Designing a minibinder against a Chloroflexota deacetylase

The surface this binder covered was mostly helical, with a patch of nonpolar side chains bordered by glutamates and arginines. It belongs to an LmbE family N-acetylglucosaminyl deacetylase from Chloroflexota. All structures and binding effects described here were predicted by computer, not measured in a lab.

Target sequence: MPTALVIAAHPDDGELGCGGYVLQLVEAGWTVHWVVTTNGAKGTADRAMPRERLIALRREEQAEACRRLGTEPPRMLGYEDGELAYSRELVGALVRAIRETRPLLVLTHDPTDFIIRDRFINHADHRATGAAALDAVYPAARDHLNFPEQVAEGLEPWRVREVLLWNTNQPNFEVEIGAQLERKVWALAAHGSQFGETEALARFAQERWRTGEGRYVERFRRVVLDF

Starting binder, 86 residues: GVDPAVKALEKYLKEIKKEFKGKKMNKKARRYFDEIVILALKGQFKLLNMDADGKGTDEKFEKVARKYKRAMKKVLDKLRAEMAKN

This is the structural model for those sequences.
């Protein structure tokens, strides 16, 4: 069974970035694993919301979103939302996930640029997550000398074959997702603390993913690692 | 416009959610509930696409909304039957 791993910074990021393509992978018989690096703890305007309650809620919402997509339950790494930095420790946690799940394909944030299409500032947590994920894919997961304590535990080196990067300035791979659009939005709706009515989500999806030709697409930078 | 038809599907979905709020659903009931949500979304996307393509009238939008409400109702009948089991 082919395996993929999604590595996202915040709850809902992976559904936004690749939910349509993930649905296609699941429909094609892939096992899809999910990592979220942060706890989502800054995702409320409710001044009365207890921090630990929000963290638990975001975890439950992410688990339900993964169920709706048909993926494995998410691995929540628990780093603090808004405060994630690139570190060897973060790379190590992602290497562990790669060695445990042995994915052919990793999907994550494009960490390359601070400004995306003159429309967004690329969130620091996205950059840190994407950068650590790329380093985890190559070279760190591939050899026994990186994180050798994991190899001693029986987590053997692994070679990821492809990476798809969402929210990129350099898209080179496009997926038509019209057949998966309703299920993508349904998965997003699991994040009730972040999203309102289905009508609002449907309008958001039309604005975000509908092309001028009336097709719905997700776009990625695709990196093939044929070595 | 298309807005009343899109909102009619949302309103119907909200009524269904309210009917089952706080009630436990077994796996089969949950699958019916999820199907109802998906049908509402399918109707909403069809309406929004028709409008974006310039292919609708008020009458056509209302007809689409009624079609999807009927489809939702058929699944709702199954959900209600499943929820009524001991």
């Amino acid at each position: 069974m082919p395996t993929a791993l999604v590595i996202a910074a915040h709850p809902d990021d992976g559904e936004l970035g690749c939910g349509g393509y993930v649905l296609q992978l699941v429909e094609a018989g892939w096992t899809v694993h999910w990592v979220v690096t942060t706890n989502g703890a800054k995702g409320t305007a409710d001044r009365a919301m207890p921090r630990e309650r929000l963290i638990a809620l975001r975890r439950e919402e992410q688990a339900e979103a993964c169920r709706r997509l048909g993926t494995e339950p998410p691995r929540m790494l628990g780093y603090e939302d808004g405060e994630l930095a690139y570190s060897r420790e973060l790379v190590g946690a992602l290497v562990r996930a790669i060695r445990e799940t042995r994915p052919l394909l990793v999907l994550t944030h494009d960490p390359t640029d601070f400004i995306i299409r003159d429309r967004f500032i690329n969130h620091a947590d996205h950059r840190a997550t994407g950068a650590a994920a790329l380093d985890a894919v190559y070279p760190a997961a591939r050899d026994h000398l990186n994180f050798p304590e994991q190899v001693a535990e029986g987590l053997e080196p692994w070679r990821v074959r492809e990476v798809l990067l969402w929210n990129t300035n350099q898209p080179n791979f496009e997926v038509e997702i019209g057949a998966q659009l309703e299920r993508k939005v349904w998965a997003l709706a699991a994040h009730g603390s972040q999203f309102g009515e289905t009508e609002a989500l449907a309008r958001f999806a039309q604005e975000r993913w509908r092309t001028g030709e009336g097709r719905y697409v997700e776009r990625f930078r695709r990196v093939v690692l044929d070595f | 416009g298309v807005d009343p038809a899109v909102k009619a599907l949302e309103k119907y979905l909200k009524e269904i959610k309210k009917e089952f709020k706080g009630k436990k659903m077994n796996k089969k009931a949950r699958r019916y509930f999820d199907e109802i949500v998906i049908l509402a979304l399918k109707g909403q996307f069809k309406l929004l696409n028709m409008d974006a393509d310039g292919k609708g009238t008020d009458e056509k939008f209302e007809k689409v909304a009624r079609k999807y409400k009927r489809a939702m109702k058929k699944v709702l009948d199954k959900l209600r039957a499943e929820m009524a089991k001991n």

The binder's second helix lay along the target's Leu181, Val185, Trp186 and Ala202, while its first helix met the target's Glu197, Thr198 and Glu199. Each mutant was made from, and compared with, the best design so far, called the incumbent. All changes were in the binder.

The first mutant changed leucine 48 to tyrosine, and predicted affinity was lower. Both side chains rested against the target's Ala202 and Arg203, and the ring also reached Gln206. Elsewhere, binder Leu13 gained contact with target Thr198, but binder Asp3 lost its salt bridge to target Arg203 and binder Phe45 left target Tyr216. The bulkier ring may have shifted its neighbours. Leucine stayed.

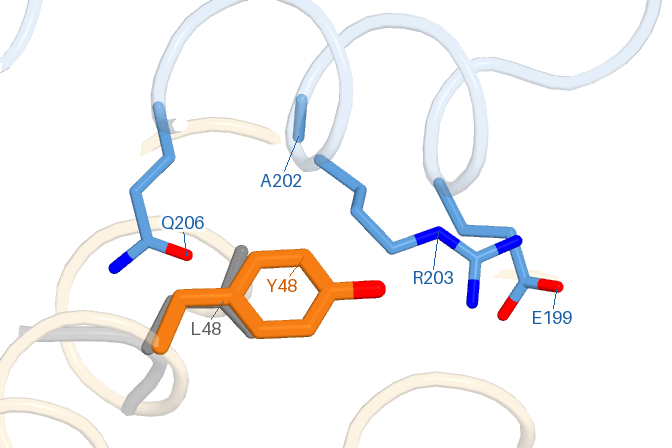
Leucine 48 to tyrosine near target Ala202, Arg203 and Gln206, with the old side chain gray, the new one orange and target residues blue. In every panel, a dashed line is a polar contact in that particular model; the text goes by what most predictions agree on, which may be fewer bonds.

Changing phenylalanine 45 to tyrosine made predicted binding far weaker, with no reliable bound arrangement. The phenylalanine had nestled among the target's Leu181, Glu182, Val185, Ala202, Ala205 and Tyr216. That largely nonpolar pocket probably lacked either room or a hydrogen-bonding partner for an added hydroxyl. The change was dropped.

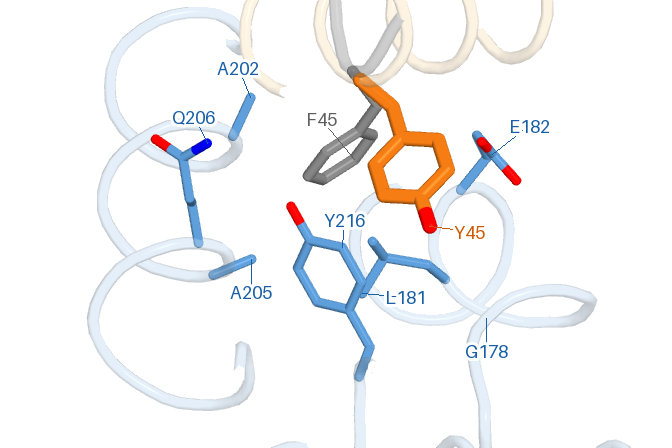
Phenylalanine 45 to tyrosine, overlaid on the earlier pose, near target Leu181, Ala202 and Tyr216.

With leucine 41 changed to isoleucine, the modelled interaction got stronger. Both residues touched the target's Glu182, Val185, Trp186 and Thr198, and the binder even gave up contacts from Ile38 to target Arg183 and from Phe45 to target Glu182. The contacts thus left the gain unexplained, though isoleucine's branching may have fitted the site better. This became the incumbent.

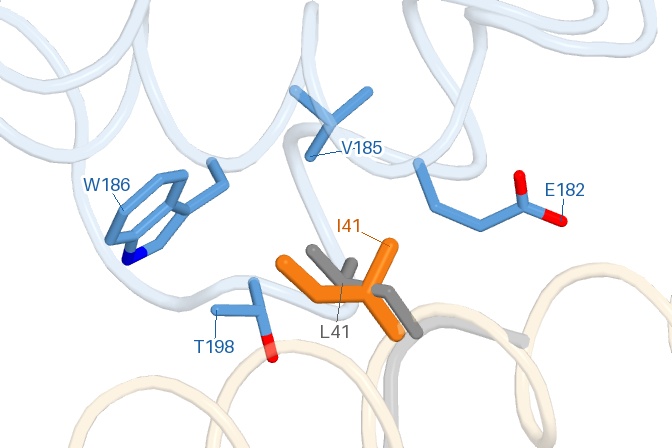
Leucine 41 to isoleucine among target Glu182, Val185, Trp186 and Thr198.

The next mutant combined isoleucine 41 to threonine, glutamine 44 to methionine, alanine 71 to leucine and asparagine 86 to glutamine. Predicted affinity was lower. The smaller, more polar Thr41 no longer reached target Trp186, and both position 44 and binder Glu10 lost hydrogen bonds to the target's Thr198 side chain. Positions 71 and 86 made no lasting target contact. This mutant alone could not assign blame, and it was set aside.

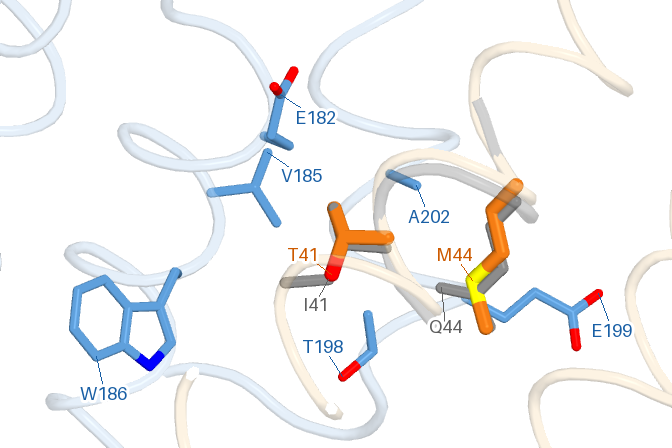
Isoleucine 41 to threonine and glutamine 44 to methionine near target Val185, Trp186 and Thr198.

Lysine 14 to arginine, aspartate 34 to tyrosine, phenylalanine 45 to methionine and leucine 48 to methionine together gave far weaker predicted binding. No dependable complex emerged. The original residues had formed salt bridges to the target's Glu197 and Arg67 and packed around its Ala202, so several supports were altered at once and no single cause could be identified. None was kept.

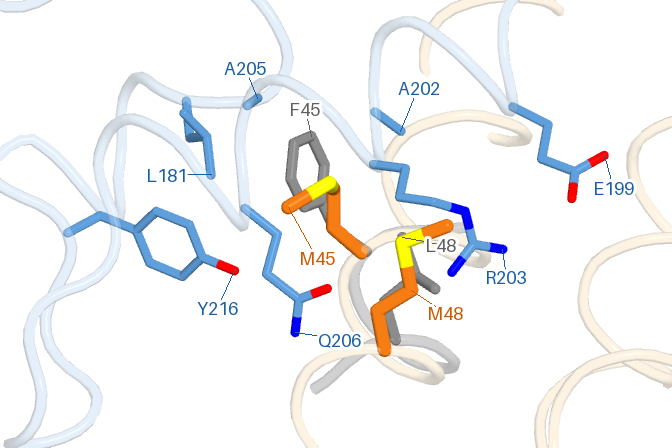
Phenylalanine 45 and leucine 48, each changed to methionine, near target Leu181, Ala202 and Arg203.

Glutamine 44 to methionine, on its own, raised predicted affinity. The hydrogen bonds from position 44 and binder Glu10 to the target's Thr198 side chain disappeared again. However, methionine still lay against target Thr198 and Glu199 and now reached Ala202, while binder Leu13 settled against Thr198. Nonpolar packing apparently outweighed the lost bonds, and this mutant took over as incumbent. That also made Thr41 the likeliest liability in the earlier combination containing Met44.

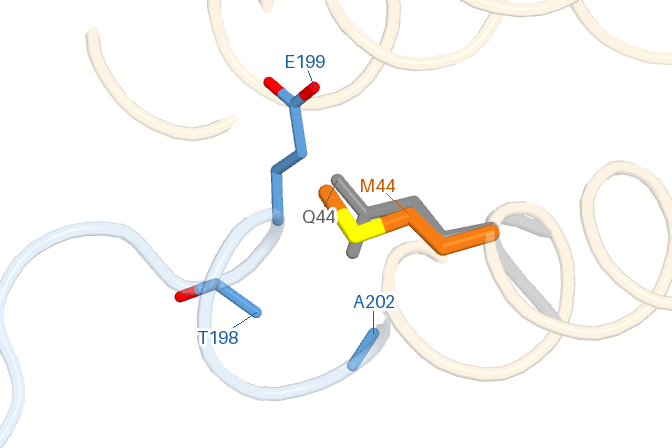
Glutamine 44 to methionine beside target Thr198, Glu199 and Ala202.

The modelled interaction got much weaker when isoleucine 41 was changed to lysine, and the binder could not be placed with confidence. Isoleucine had covered the target's Val185 and Trp186. Burying a charge there was probably too costly, even with target Glu182 nearby. Isoleucine remained.

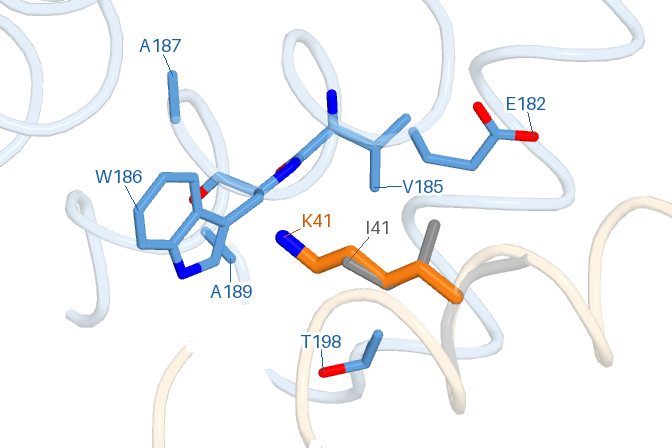
Isoleucine 41 to lysine, superimposed on the earlier pose, near target Glu182, Val185 and Trp186.

Isoleucine 38 to leucine left predicted affinity about the same. Leucine kept the contact with target Trp186 and added one with Arg183. Either nonpolar shape seemed adequate beside the tryptophan, and the incumbent stood.

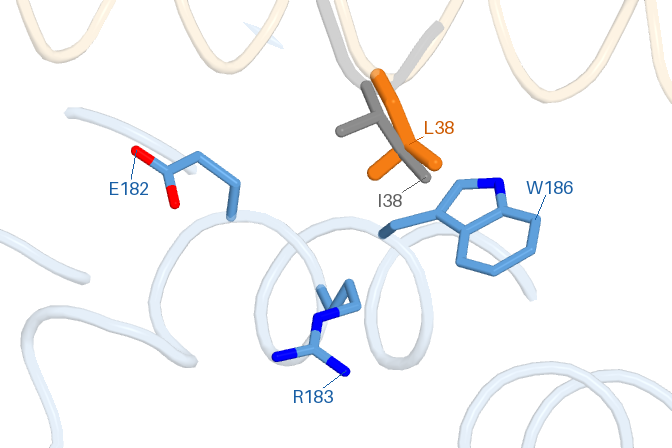
Isoleucine 38 to leucine next to target Arg183 and Trp186.

For alanine 52 to lysine, predicted binding was essentially unchanged. Alanine had only grazed the target's Gln206 and Arg210. Lysine lay against Arg210, and binder Asn49 gained a hydrogen bond to Gln206, but bringing positive charges together may have offset any benefit. Alanine was retained.

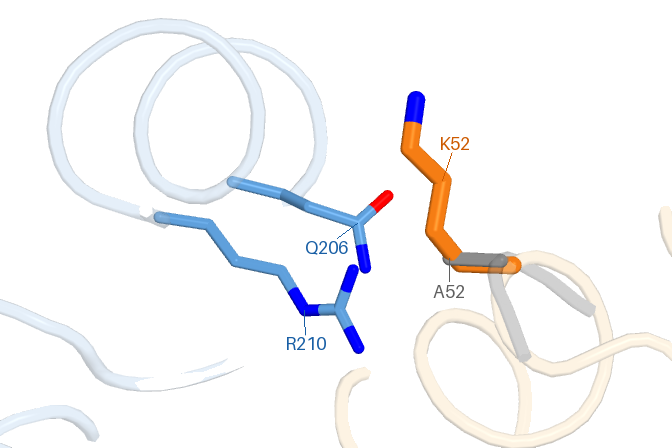
Alanine 52 to lysine near target Gln206 and Arg210.

Changing asparagine 49 to aspartate made little difference to the modelled interaction. A hydrogen bond to target Arg210 became a salt bridge, while the hydrogen bond and packing with target Tyr216 persisted. Binder Asp53 already paired with that arginine, so more negative charge may have added little. The incumbent held.

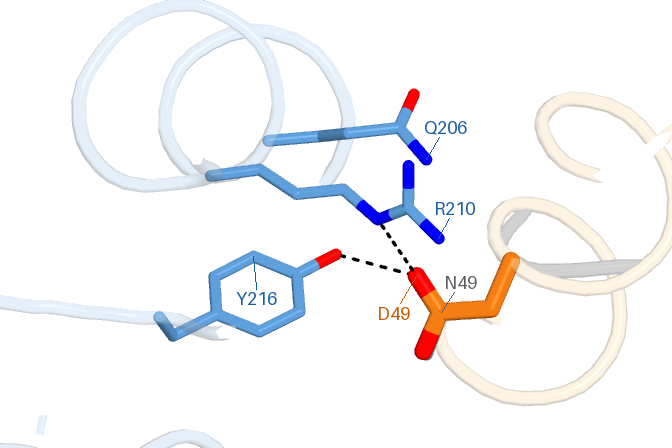
Asparagine 49 to aspartate beside target Arg210 and Tyr216.

Aspartate 34 to glutamine lowered predicted affinity. Glutamine still touched target Trp186 but, being neutral, could not keep the salt bridge to target Arg67. Binder Arg30 also lost its bridge to target Glu64. New contacts from binder Ile38 to target Glu182 and Arg183 evidently did not compensate, suggesting that the aspartate helped hold this charged cluster together. It stayed.

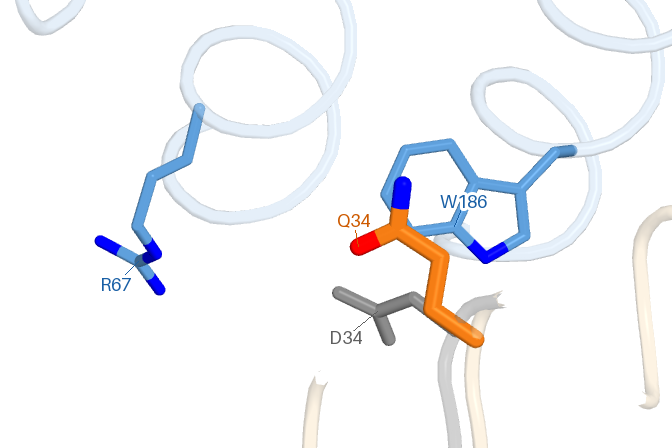
Aspartate 34 to glutamine near target Arg67 and Trp186.

Predicted binding hardly moved with arginine 30 changed to lysine. Both formed a salt bridge with target Glu64 and sat near the like charges of target Arg67 and Arg68, so either positive group seemed to serve. The change was not adopted here.

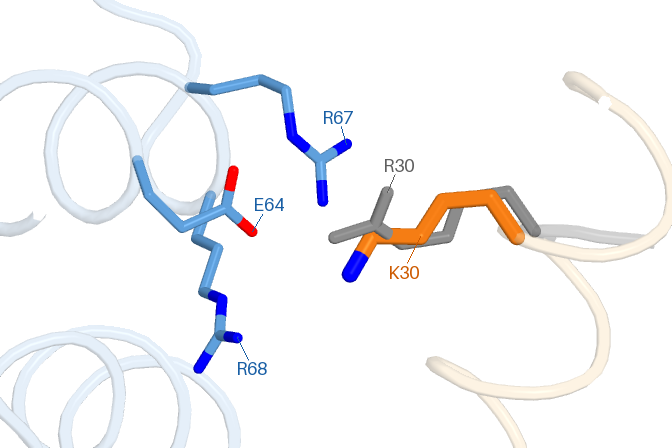
Arginine 30 to lysine facing target Glu64, Arg67 and Arg68.

Another mutant carried lysine 7 to tryptophan, glutamate 10 to isoleucine, lysine 17 to alanine and aspartate 34 to glutamate. Its predicted affinity was far lower. Trp7 gained a hydrogen bond to target Glu199, but Ile10 could not replace the glutamate's hydrogen bonds to the target backbone at Thr198 and Glu199. Ala17 gave up only a marginal contact. Glu34 paired with target Arg183 instead of Arg67, and the bridge from binder Arg30 to target Glu64 broke. Binder Leu13 and Met44 also lost packing. Disruption on both helices plausibly contributed, and the mutant was discarded.

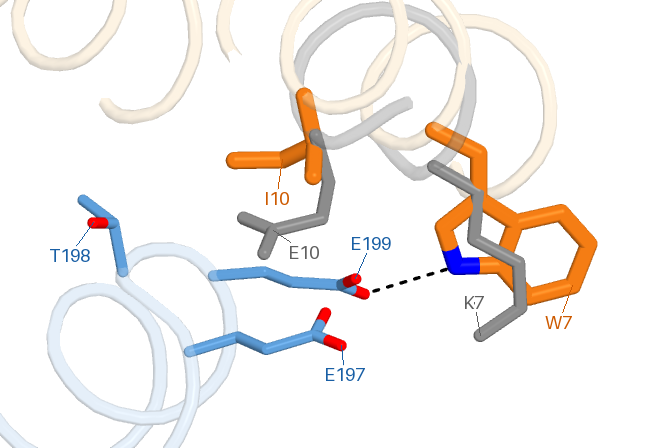
Glutamate 10 to isoleucine and lysine 7 to tryptophan beside target Glu197, Thr198 and Glu199.

Combining lysine 14 to tyrosine, isoleucine 41 to serine, lysine 42 to tyrosine and alanine 52 to arginine made the modelled interaction far weaker, leaving no trustworthy placement. The lysines had met the target's Glu197 and Glu182, and the isoleucine had covered its nonpolar patch. Small, polar serine was a plausible culprit given the other results at 41, but it was not tested alone. The incumbent remained.

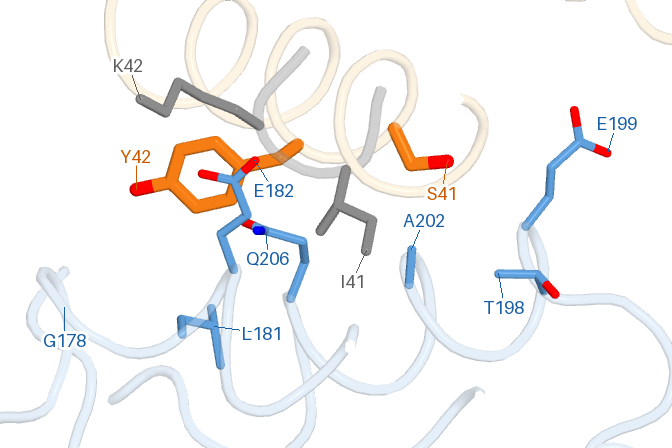
Isoleucine 41 to serine and lysine 42 to tyrosine near target Leu181, Glu182 and Thr198.

With arginine 30 to lysine, valine 37 to glutamine, phenylalanine 45 to leucine and asparagine 49 to aspartate, predicted binding was stronger. Lys30 kept the bridge to target Glu64 and now rested against Arg67, Gln37 stayed on target Trp186, and Asp49 bridged to target Arg210. The smaller Leu45 touched target Leu181, Glu182 and Ala202, giving up Val185, Ala205 and Tyr216. Lys30 and Asp49 had each been neutral alone, which pointed to Gln37, Leu45 or the combination, though the contacts offered no clear reason. All four changes entered the incumbent.

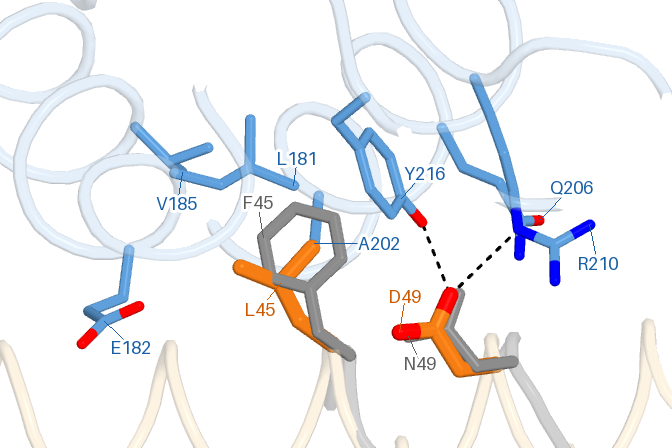
Phenylalanine 45 to leucine and asparagine 49 to aspartate near target Leu181, Ala202, Arg210 and Tyr216.

Lysine 7 to arginine left predicted affinity much as it was. Lysine had formed a salt bridge with target Glu199 in this incumbent, whereas arginine only brushed it, so that bridge probably contributed little. Lysine was kept.

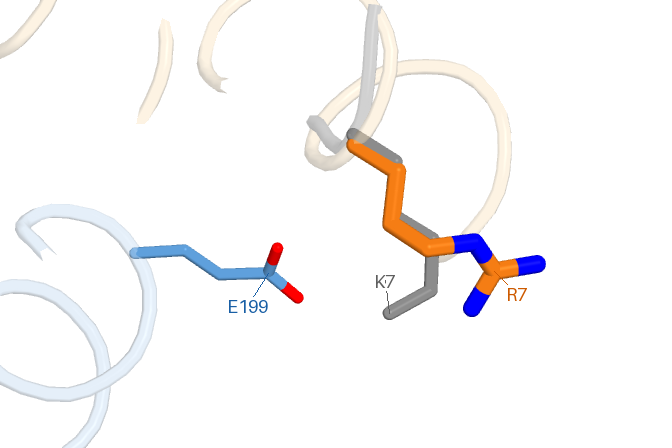
Lysine 7 to arginine near target Glu199.

The best design overall carried Lys30, Gln37, Ile41, Met44, Leu45 and Asp49. Its interface was confidently modelled, and its predicted binding was far stronger than the starting binder's.

Final sequence: GVDPAVKALEKYLKEIKKEFKGKKMNKKAKRYFDEIQILAIKGMLKLLDMDADGKGTDEKFEKVARKYKRAMKKVLDKLRAEMAKN

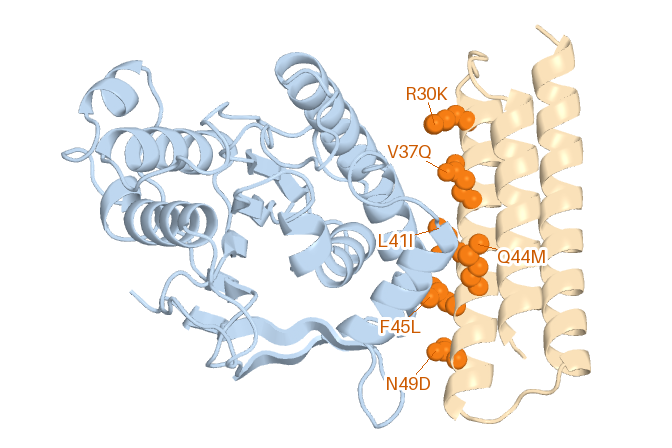
The final complex, with the target pale blue, the binder pale orange and side chains that differ from the start as orange spheres.

For this target, the predictions favored a nonpolar centre on the binder's second helix: isoleucine at 41 against target Val185 and Trp186, methionine at 44 reaching target Ala202, leucine or phenylalanine at 45 beside target Leu181, and leucine at 48. Either isoleucine or leucine served at 38. Around that centre, they favored aspartate at 34 for target Arg67, a positive residue at 30 for target Glu64, and asparagine or aspartate at 49 for target Arg210 and Tyr216. Glutamate at 10, bonded to the target backbone, also looked worth keeping, although it was only replaced alongside other changes. They disfavored lysine and probably small polar residues at 41, tyrosine at 45 or 48, and removing the charge at 34.